# Mutating a minibinder against a mycobacterial PE domain-containing protein

The target was a PE domain-containing protein from Mycobacteriaceae, or possibly one domain of it.

Target sequence: MVDNEILRMRPTEVAEASAQLDALAGRVEQLLHTEAPNLSVQTGARDEVSQRVANTLNGVHDAFGASLERGATEMRETAATLRSQADDVTKLDEGFAV

Starting binder sequence: SIEREMREIAARVARESGNPGLAERNARYFRFFRRLLRRIERYLPGDPALRRDVIRLVAAIFRENGFPEELIELGAREV

A model of the two together, with the target as the first chain:
Amino acid sequence: MVDNEILRMRPTEVAEASAQLDALAGRVEQLLHTEAPNLSVQTGARDEVSQRVANTLNGVHDAFGASLERGATEMRETAATLRSQADDVTKLDEGFAV
Amino acid sequence: SIEREMREIAARVARESGNPGLAERNARYFRFFRRLLRRIERYLPGDPALRRDVIRLVAAIFRENGFPEELIELGAREV
């Protein structure tokens, strides 16, 4: 049902939402890169167990980053879909002739 | 406070998973999650339906990567 509200938006509002979603995708990627040192686990302990835990968690961090990059790609694909829908509605309005 | 609640949940979830070292990781990811949600609010202020969809997408990414559901719910409470 949420999709129906988006489809009722005027073409200019849809185009603006698309641009905002593209900008958000870029900001998400920037935040991921900025926060990467804070999201990685470092240990001052040199024992084998502490180092193994840190390596495992940093491997999980790398997989999370890849998933979030794919999420940013999905945001951009959604933005492209919104833009295409706005263009299609505009073309239909222009194509109507009495 | 949200910070106190988060620390309690993160510590409990890490113990229940058999991995108490995850509490600090979960706390760091919680703060990151809230920064992302604040960006979504800031960038999509005039479109509540789209904002909800993007928040659900981000929450799904965190959930798929093992971020605890209780922390997802807490992080989204004030958005």

Binding was never measured, so every structure and outcome described here is a computed prediction.

## 1. N65R

The first mutation, N65R, altered the binder's third helix, where N65 lay against target F64 and hydrogen-bonded to target S67. The variant was a poorer predicted binder, so the starting design remained the parent sequence.

The model could not place the variant on the target with confidence. Arginine may have been too long, or its charge unwelcome, beside the target's aromatic ring.

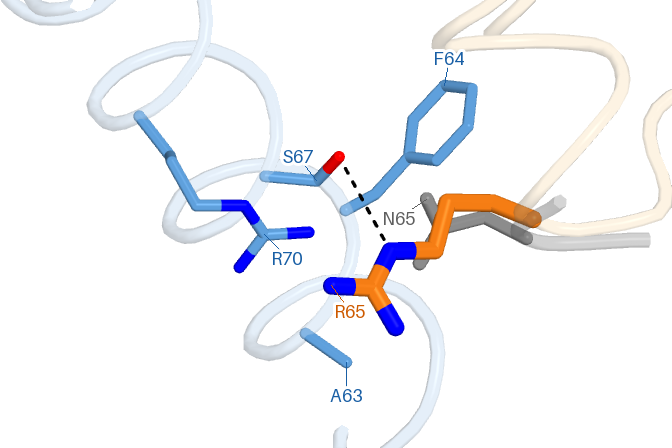
N65R near target A63, F64, S67 and R70, with the old side chain in gray, the new one in orange and target residues in blue. The close-ups each come from a single predicted structure, whose polar contacts are dashed; only those that persist from model to model count as bonds in the text.

## 2. Y43Q

Y43Q replaced a tyrosine in the binder's second helix that rested on target A23, L24 and R27. Predicted affinity increased, and the variant became the parent sequence.

Q43 still touched target L24 and formed a hydrogen bond to R27. Elsewhere, binder L50 gained contact with target L21, and binder L57 with target G71. A slimmer, more flexible side chain may have let the helices settle together more closely.

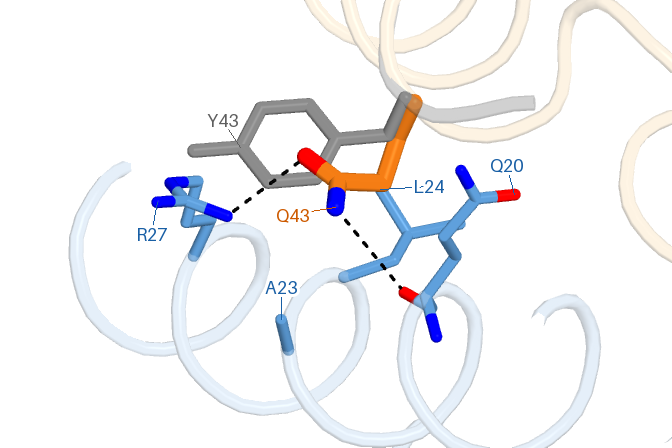
Y43Q beside target Q20, A23, L24 and R27.

## 3. R35W + I40L + A49R

In R35W + I40L + A49R, the second helix gave up R35, which formed a salt bridge with target E35, and I40, which packed against target L24. A49, in the third helix, had only grazed target E5. Predicted binding was far weaker, and the parent sequence was kept.

No reliable complex emerged. A bulky tryptophan or a differently branched side chain at position 40 could have spoiled the fit, but the mutations' effects could not be separated.

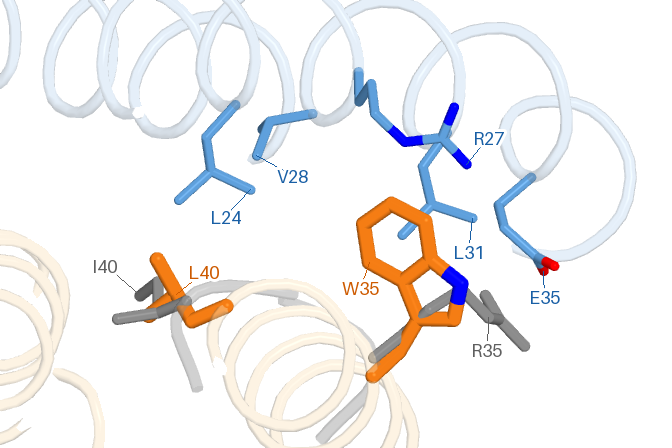
R35W and I40L with target L24, R27, V28, L31 and E35.

## 4. R35L + V58I + N65H

R35L + V58I + N65H changed the arginine paired with target E35, a third-helix valine that brushed target M75, and the asparagine that met target F64 and S67. This variant was a far better predicted binder, and all three mutations entered the parent sequence.

L35 packed against target L31 and E35, while I58 made only glancing contact with target L68. H65 preserved the hydrogen bond to target S67 and lay against A63, F64 and S67. Binder Q43 lost its hydrogen bond to target R27, and binder L44 its contact with target L21. Added packing by leucine and the compact histidine ring plausibly outweighed these losses and that of the salt bridge, though no single mutation could be credited.

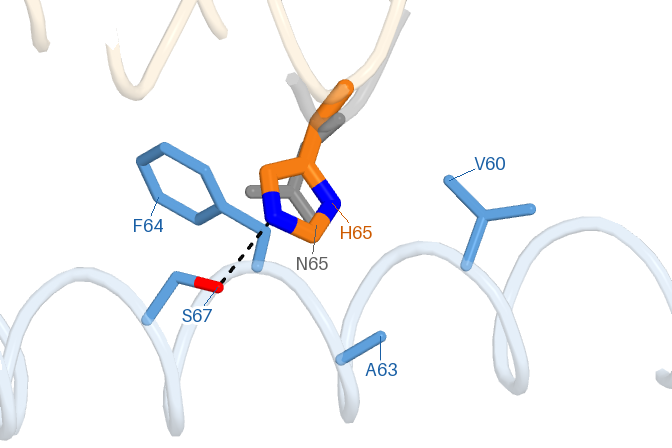
N65H among target V60, A63, F64 and S67.

## 5. R39I + I40A + L50V

R39I + I40A + L50V shortened three binder side chains. R39 had touched target L24, R27 and L31, uncomfortably near the positive charge of R27, while I40 had touched target L24 and L50 target L21. The variant scored far below the parent sequence and was dropped.

Its position on the target was uncertain. Any relief of charge repulsion was probably outweighed by lost hydrophobic packing at position 40, position 50 or both.

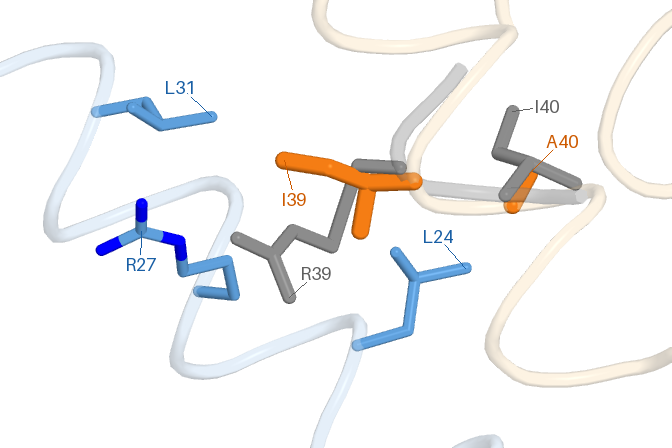
R39I and I40A facing target L24, R27 and L31.

## 6. D47F

D47F lay in the loop between the binder's second and third helices, where the aspartate scarcely reached target A17. By the model, the variant was more likely to bind, and it became the parent sequence.

F47 spread across target M9, E16 and A17. Binder Q43 also gained a hydrogen bond to target Q20, and binder A49 came to rest on target E5. The ring probably covered surface that a short, charged side chain could not, extending the interface into the loop.

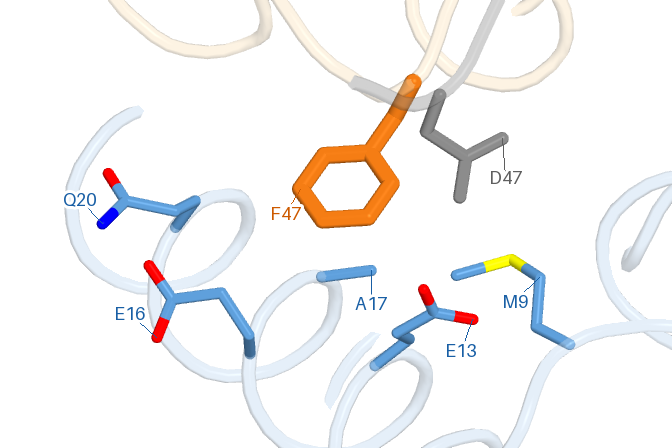
D47F with target M9, E13, E16, A17 and Q20.

## 7. D53E

D53E lengthened an acidic side chain in the third helix that sat near the like charge of target D3. Predicted affinity was essentially unchanged, and D53 was retained.

E53 made contact with target V2. Because the mutation kept the negative charge and added only a contact near the end of the target chain, it may have changed little that mattered.

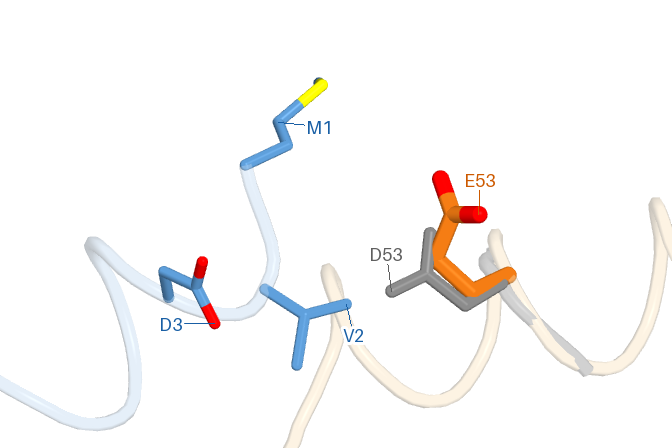
D53E near target M1, V2 and D3.

## 8. Q43M

Q43M replaced the glutamine that hydrogen-bonded to target Q20 and touched A23 and L24. The variant scored about level with the parent sequence, which stayed as it was.

M43 lay along target A23, L24 and R27 without the hydrogen bond, and binder F47 gained contacts with target E5 and Q20. The bond thus seemed replaceable by packing. Glutamine and methionine are both slender and flexible, which may have been the advantage over the original tyrosine.

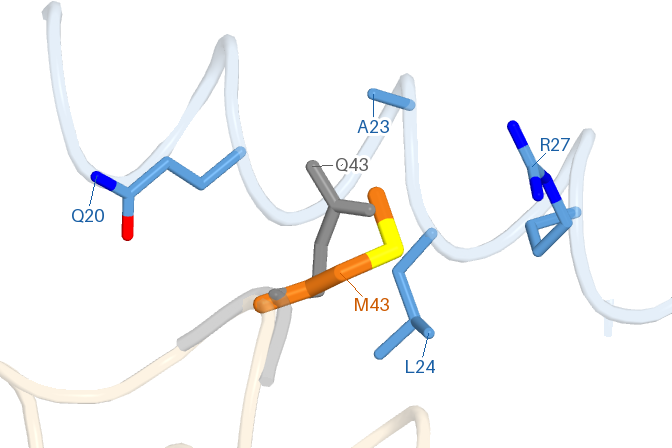
Q43M alongside target Q20, A23, L24 and R27.

## 9. Y29H + I40Y + L57I

Y29H + I40Y + L57I involved both of the binder's contacting helices. Y29 had packed against target L39 and F64, I40 against target L24, and L57 against target G71, E74 and M75. Predicted affinity decreased sharply, and none of the mutations was kept.

The model found no convincing arrangement of the two chains. Tyrosine might have crowded position 40, but a smaller, more polar ring at 29 or altered branching at 57 could also have contributed.

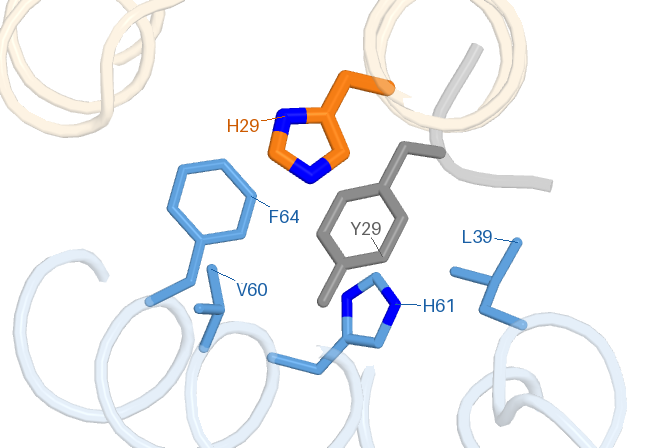
Y29H with target L39, V60, H61 and F64.

## 10. I40R

I40R changed only the isoleucine that rested on target L24. The result was a far poorer predicted binder, so I40 stayed.

There was no dependable complex to inspect, but pressing a long, charged side chain against a leucine was likely costly. The earlier variants carrying leucine, alanine or tyrosine here had also fallen far behind. That pattern suggested a need for isoleucine's shape as well as its hydrophobicity, although only arginine was tested alone.

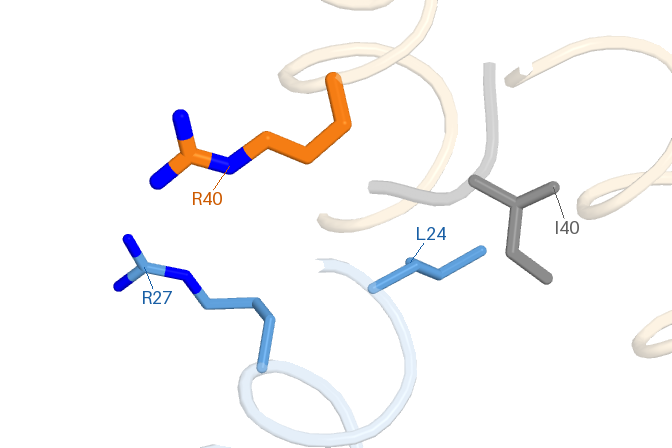
I40R near target L24 and R27, with the variant laid onto the earlier design's pose.

## 11. V54W

V54W put a large aromatic residue in the third helix, where valine had touched target M75. Predicted binding was weaker, and the parent sequence stood.

W54 reached target M1, L21, E74, M75 and T78. However, binder L50 lost target L21, and binder L57 lost target G71 and E74. Tryptophan appeared to win its contacts at the expense of neighbors that had already fitted well.

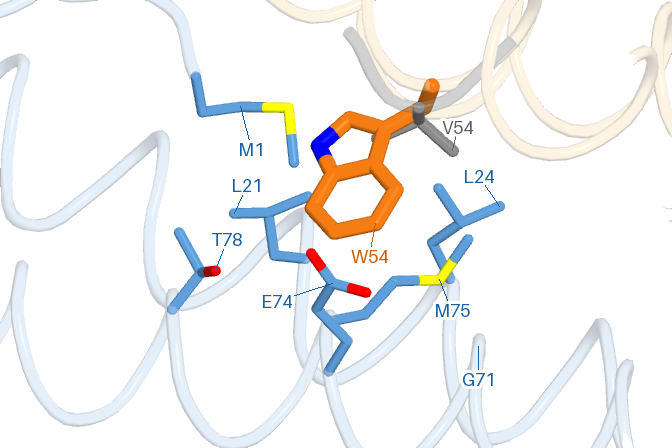
V54W among target M1, L21, L24, G71, E74, M75 and T78.

## 12. F32W

F32W enlarged a second-helix ring that nestled among target L31, L32, E35, L39, F64 and L68. By the model, this variant was far less likely to bind, and it was discarded.

The binder could no longer be positioned with any certainty. Phenylalanine probably filled this largely hydrophobic pocket already, leaving no room for tryptophan's fused rings.

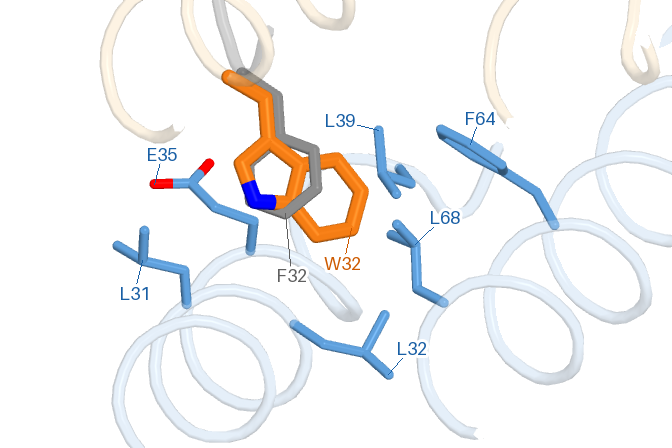
F32W with target L31, L32, E35, L39, F64 and L68.

## 13. R39N + F47M + D53N

R39N + F47M + D53N removed two charges and the ring in the loop. R39 had touched target L31 and the like-charged R27, F47 had covered target M9, E16 and A17, and D53 had sat near target D3. Predicted binding was about as strong as before, and the parent sequence was retained.

N39 hydrogen-bonded to target R27 while still touching R27 and L31. M47 kept target M9 and A17 but not E16, and N53 met target V2. Reduced repulsion may have offset thinner packing in the loop, or each mutation may simply have mattered little.

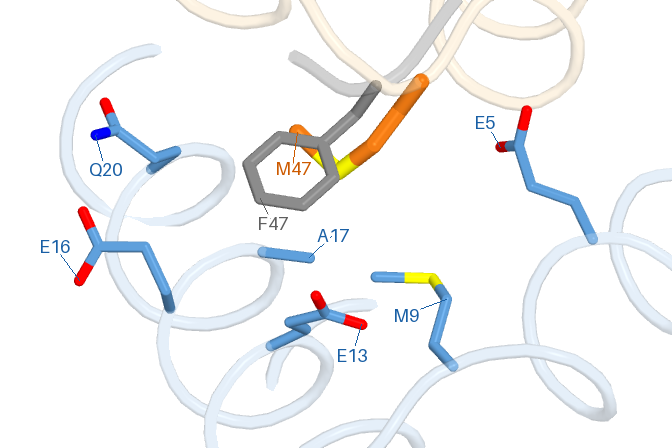
F47M near target E5, M9, E13, E16, A17 and Q20.

## 14. Y29F

Y29F removed the hydroxyl from a second-helix tyrosine lying against target L39 and F64. The variant scored below the parent sequence and was not carried forward.

F29 kept both partners and also touched target H61, so the contacts did not explain the decline. Y29 had hydrogen-bonded to H61 in the starting design, hinting at a polar role, but that bond was not seen with the current parent sequence.

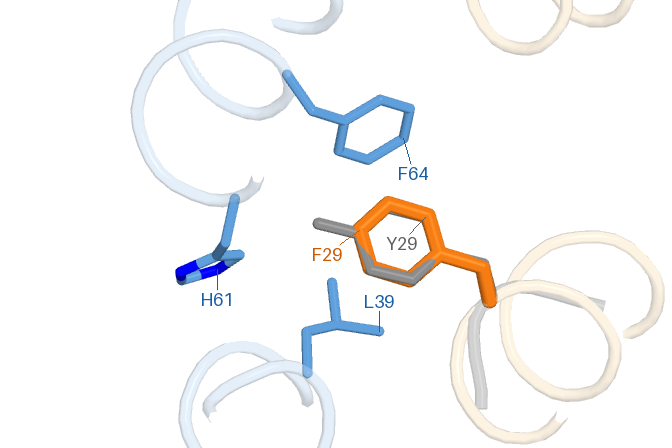
Y29F beside target L39, H61 and F64.

## 15. A49R

A49R, now made alone, replaced an alanine that rested on target E5. Predicted affinity hardly moved, and A49 was kept.

R49 only skimmed target N4 and formed no salt bridge with E5. This tolerance suggested that variant 3 had suffered from R35W, I40L or both, although the parent sequence had changed since then.

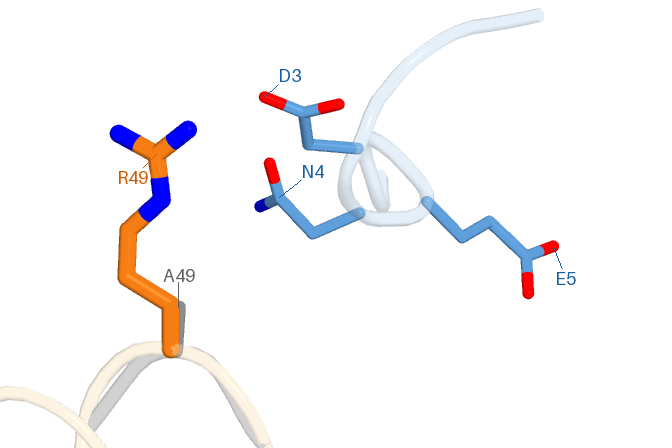
A49R near target D3, N4 and E5.

## 16. L36A

L36A trimmed a second-helix leucine that contacted target V28, L31 and L68. The variant was a poorer predicted binder, leaving the parent sequence in place.

A36 retained only a faint contact with target L31, and binder Q43 lost its hydrogen bond to target Q20. A methyl group was presumably too small to fill the space among these hydrophobic residues.

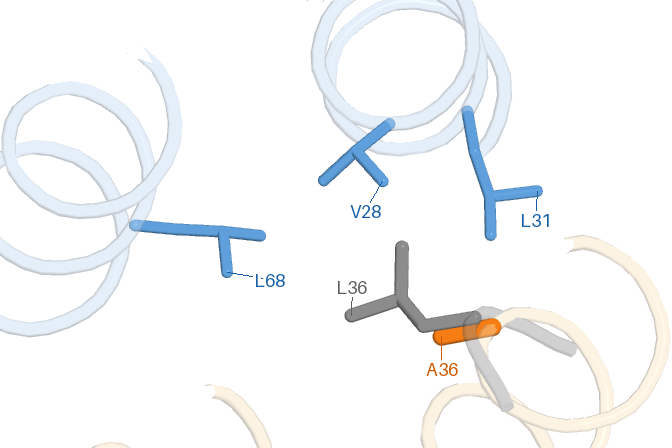
L36A facing target V28, L31 and L68.

## 17. L44H

L44H altered a loop leucine that lay against target Q20 and L24. Predicted binding was much weaker, and the mutation was rejected.

H44 made no consistent contact with the target, and the binder shifted. Binder Q43 lost its hydrogen bond to target Q20, while binder F47 and A49 parted from target E16 and E5, respectively. Leucine probably anchored the loop in a way that the more polar histidine could not.

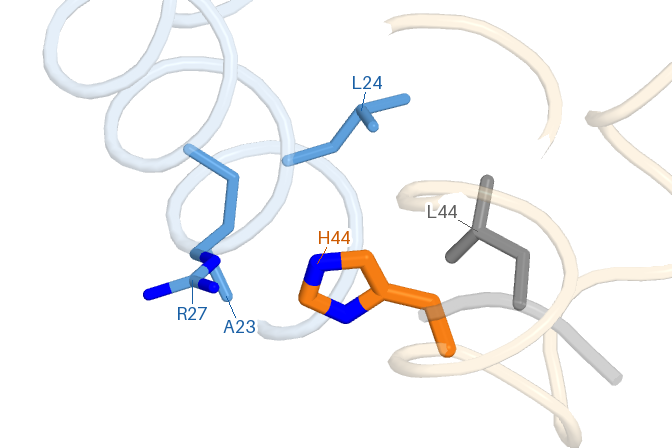
L44H near target A23, L24 and R27, with the old binder laid onto the new pose.

## The final design and what the predictions favored

The best design was variant 6, carrying R35L + Y43Q + D47F + V58I + N65H. It was a far better predicted binder than the starting design, and its interface was modelled with confidence.

Final binder sequence: SIEREMREIAARVARESGNPGLAERNARYFRFFRLLLRRIERQLPGFPALRRDVIRLIAAIFREHGFPEELIELGAREV

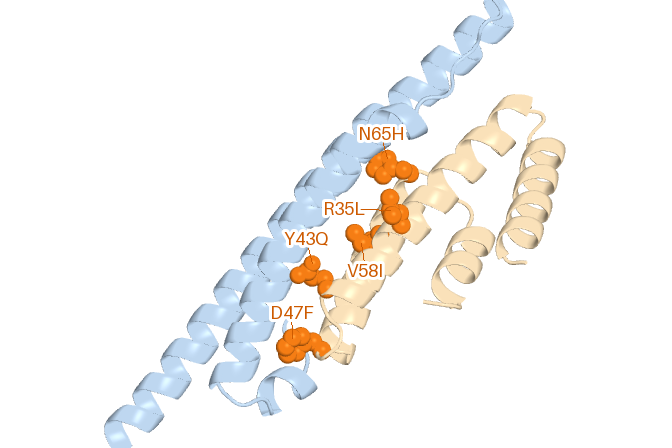
The whole final complex, with the target in pale blue, the binder in pale orange and side chains that differ from the start as orange spheres.

The predictions favored a closely fitted hydrophobic face. Binder F32 occupied the pocket lined by target L31, L32, L39, F64 and L68, with binder L36 alongside, while binder I40 and L44 covered target L24. Tyrosine was preferred to phenylalanine at binder position 29. In the binder's third helix, L50, V54, L57, I61 and F62 continued the packing, although the last two were never varied.

Around this core, the model favored a slender, flexible residue at binder position 43 and a sizeable hydrophobic one at 47. Leucine at 35, isoleucine at 58 and histidine at 65 were favored as a set. Adding charge at 49, or removing it at 39 and 53 alongside F47M, brought no predicted gain.

The changes to avoid in the binder were tryptophan at 32 or 54, arginine at 40 or 65, alanine at 36 and histidine at 44. Every variant that replaced I40 scored far below its parent sequence, so the predictions favored leaving that isoleucine alone.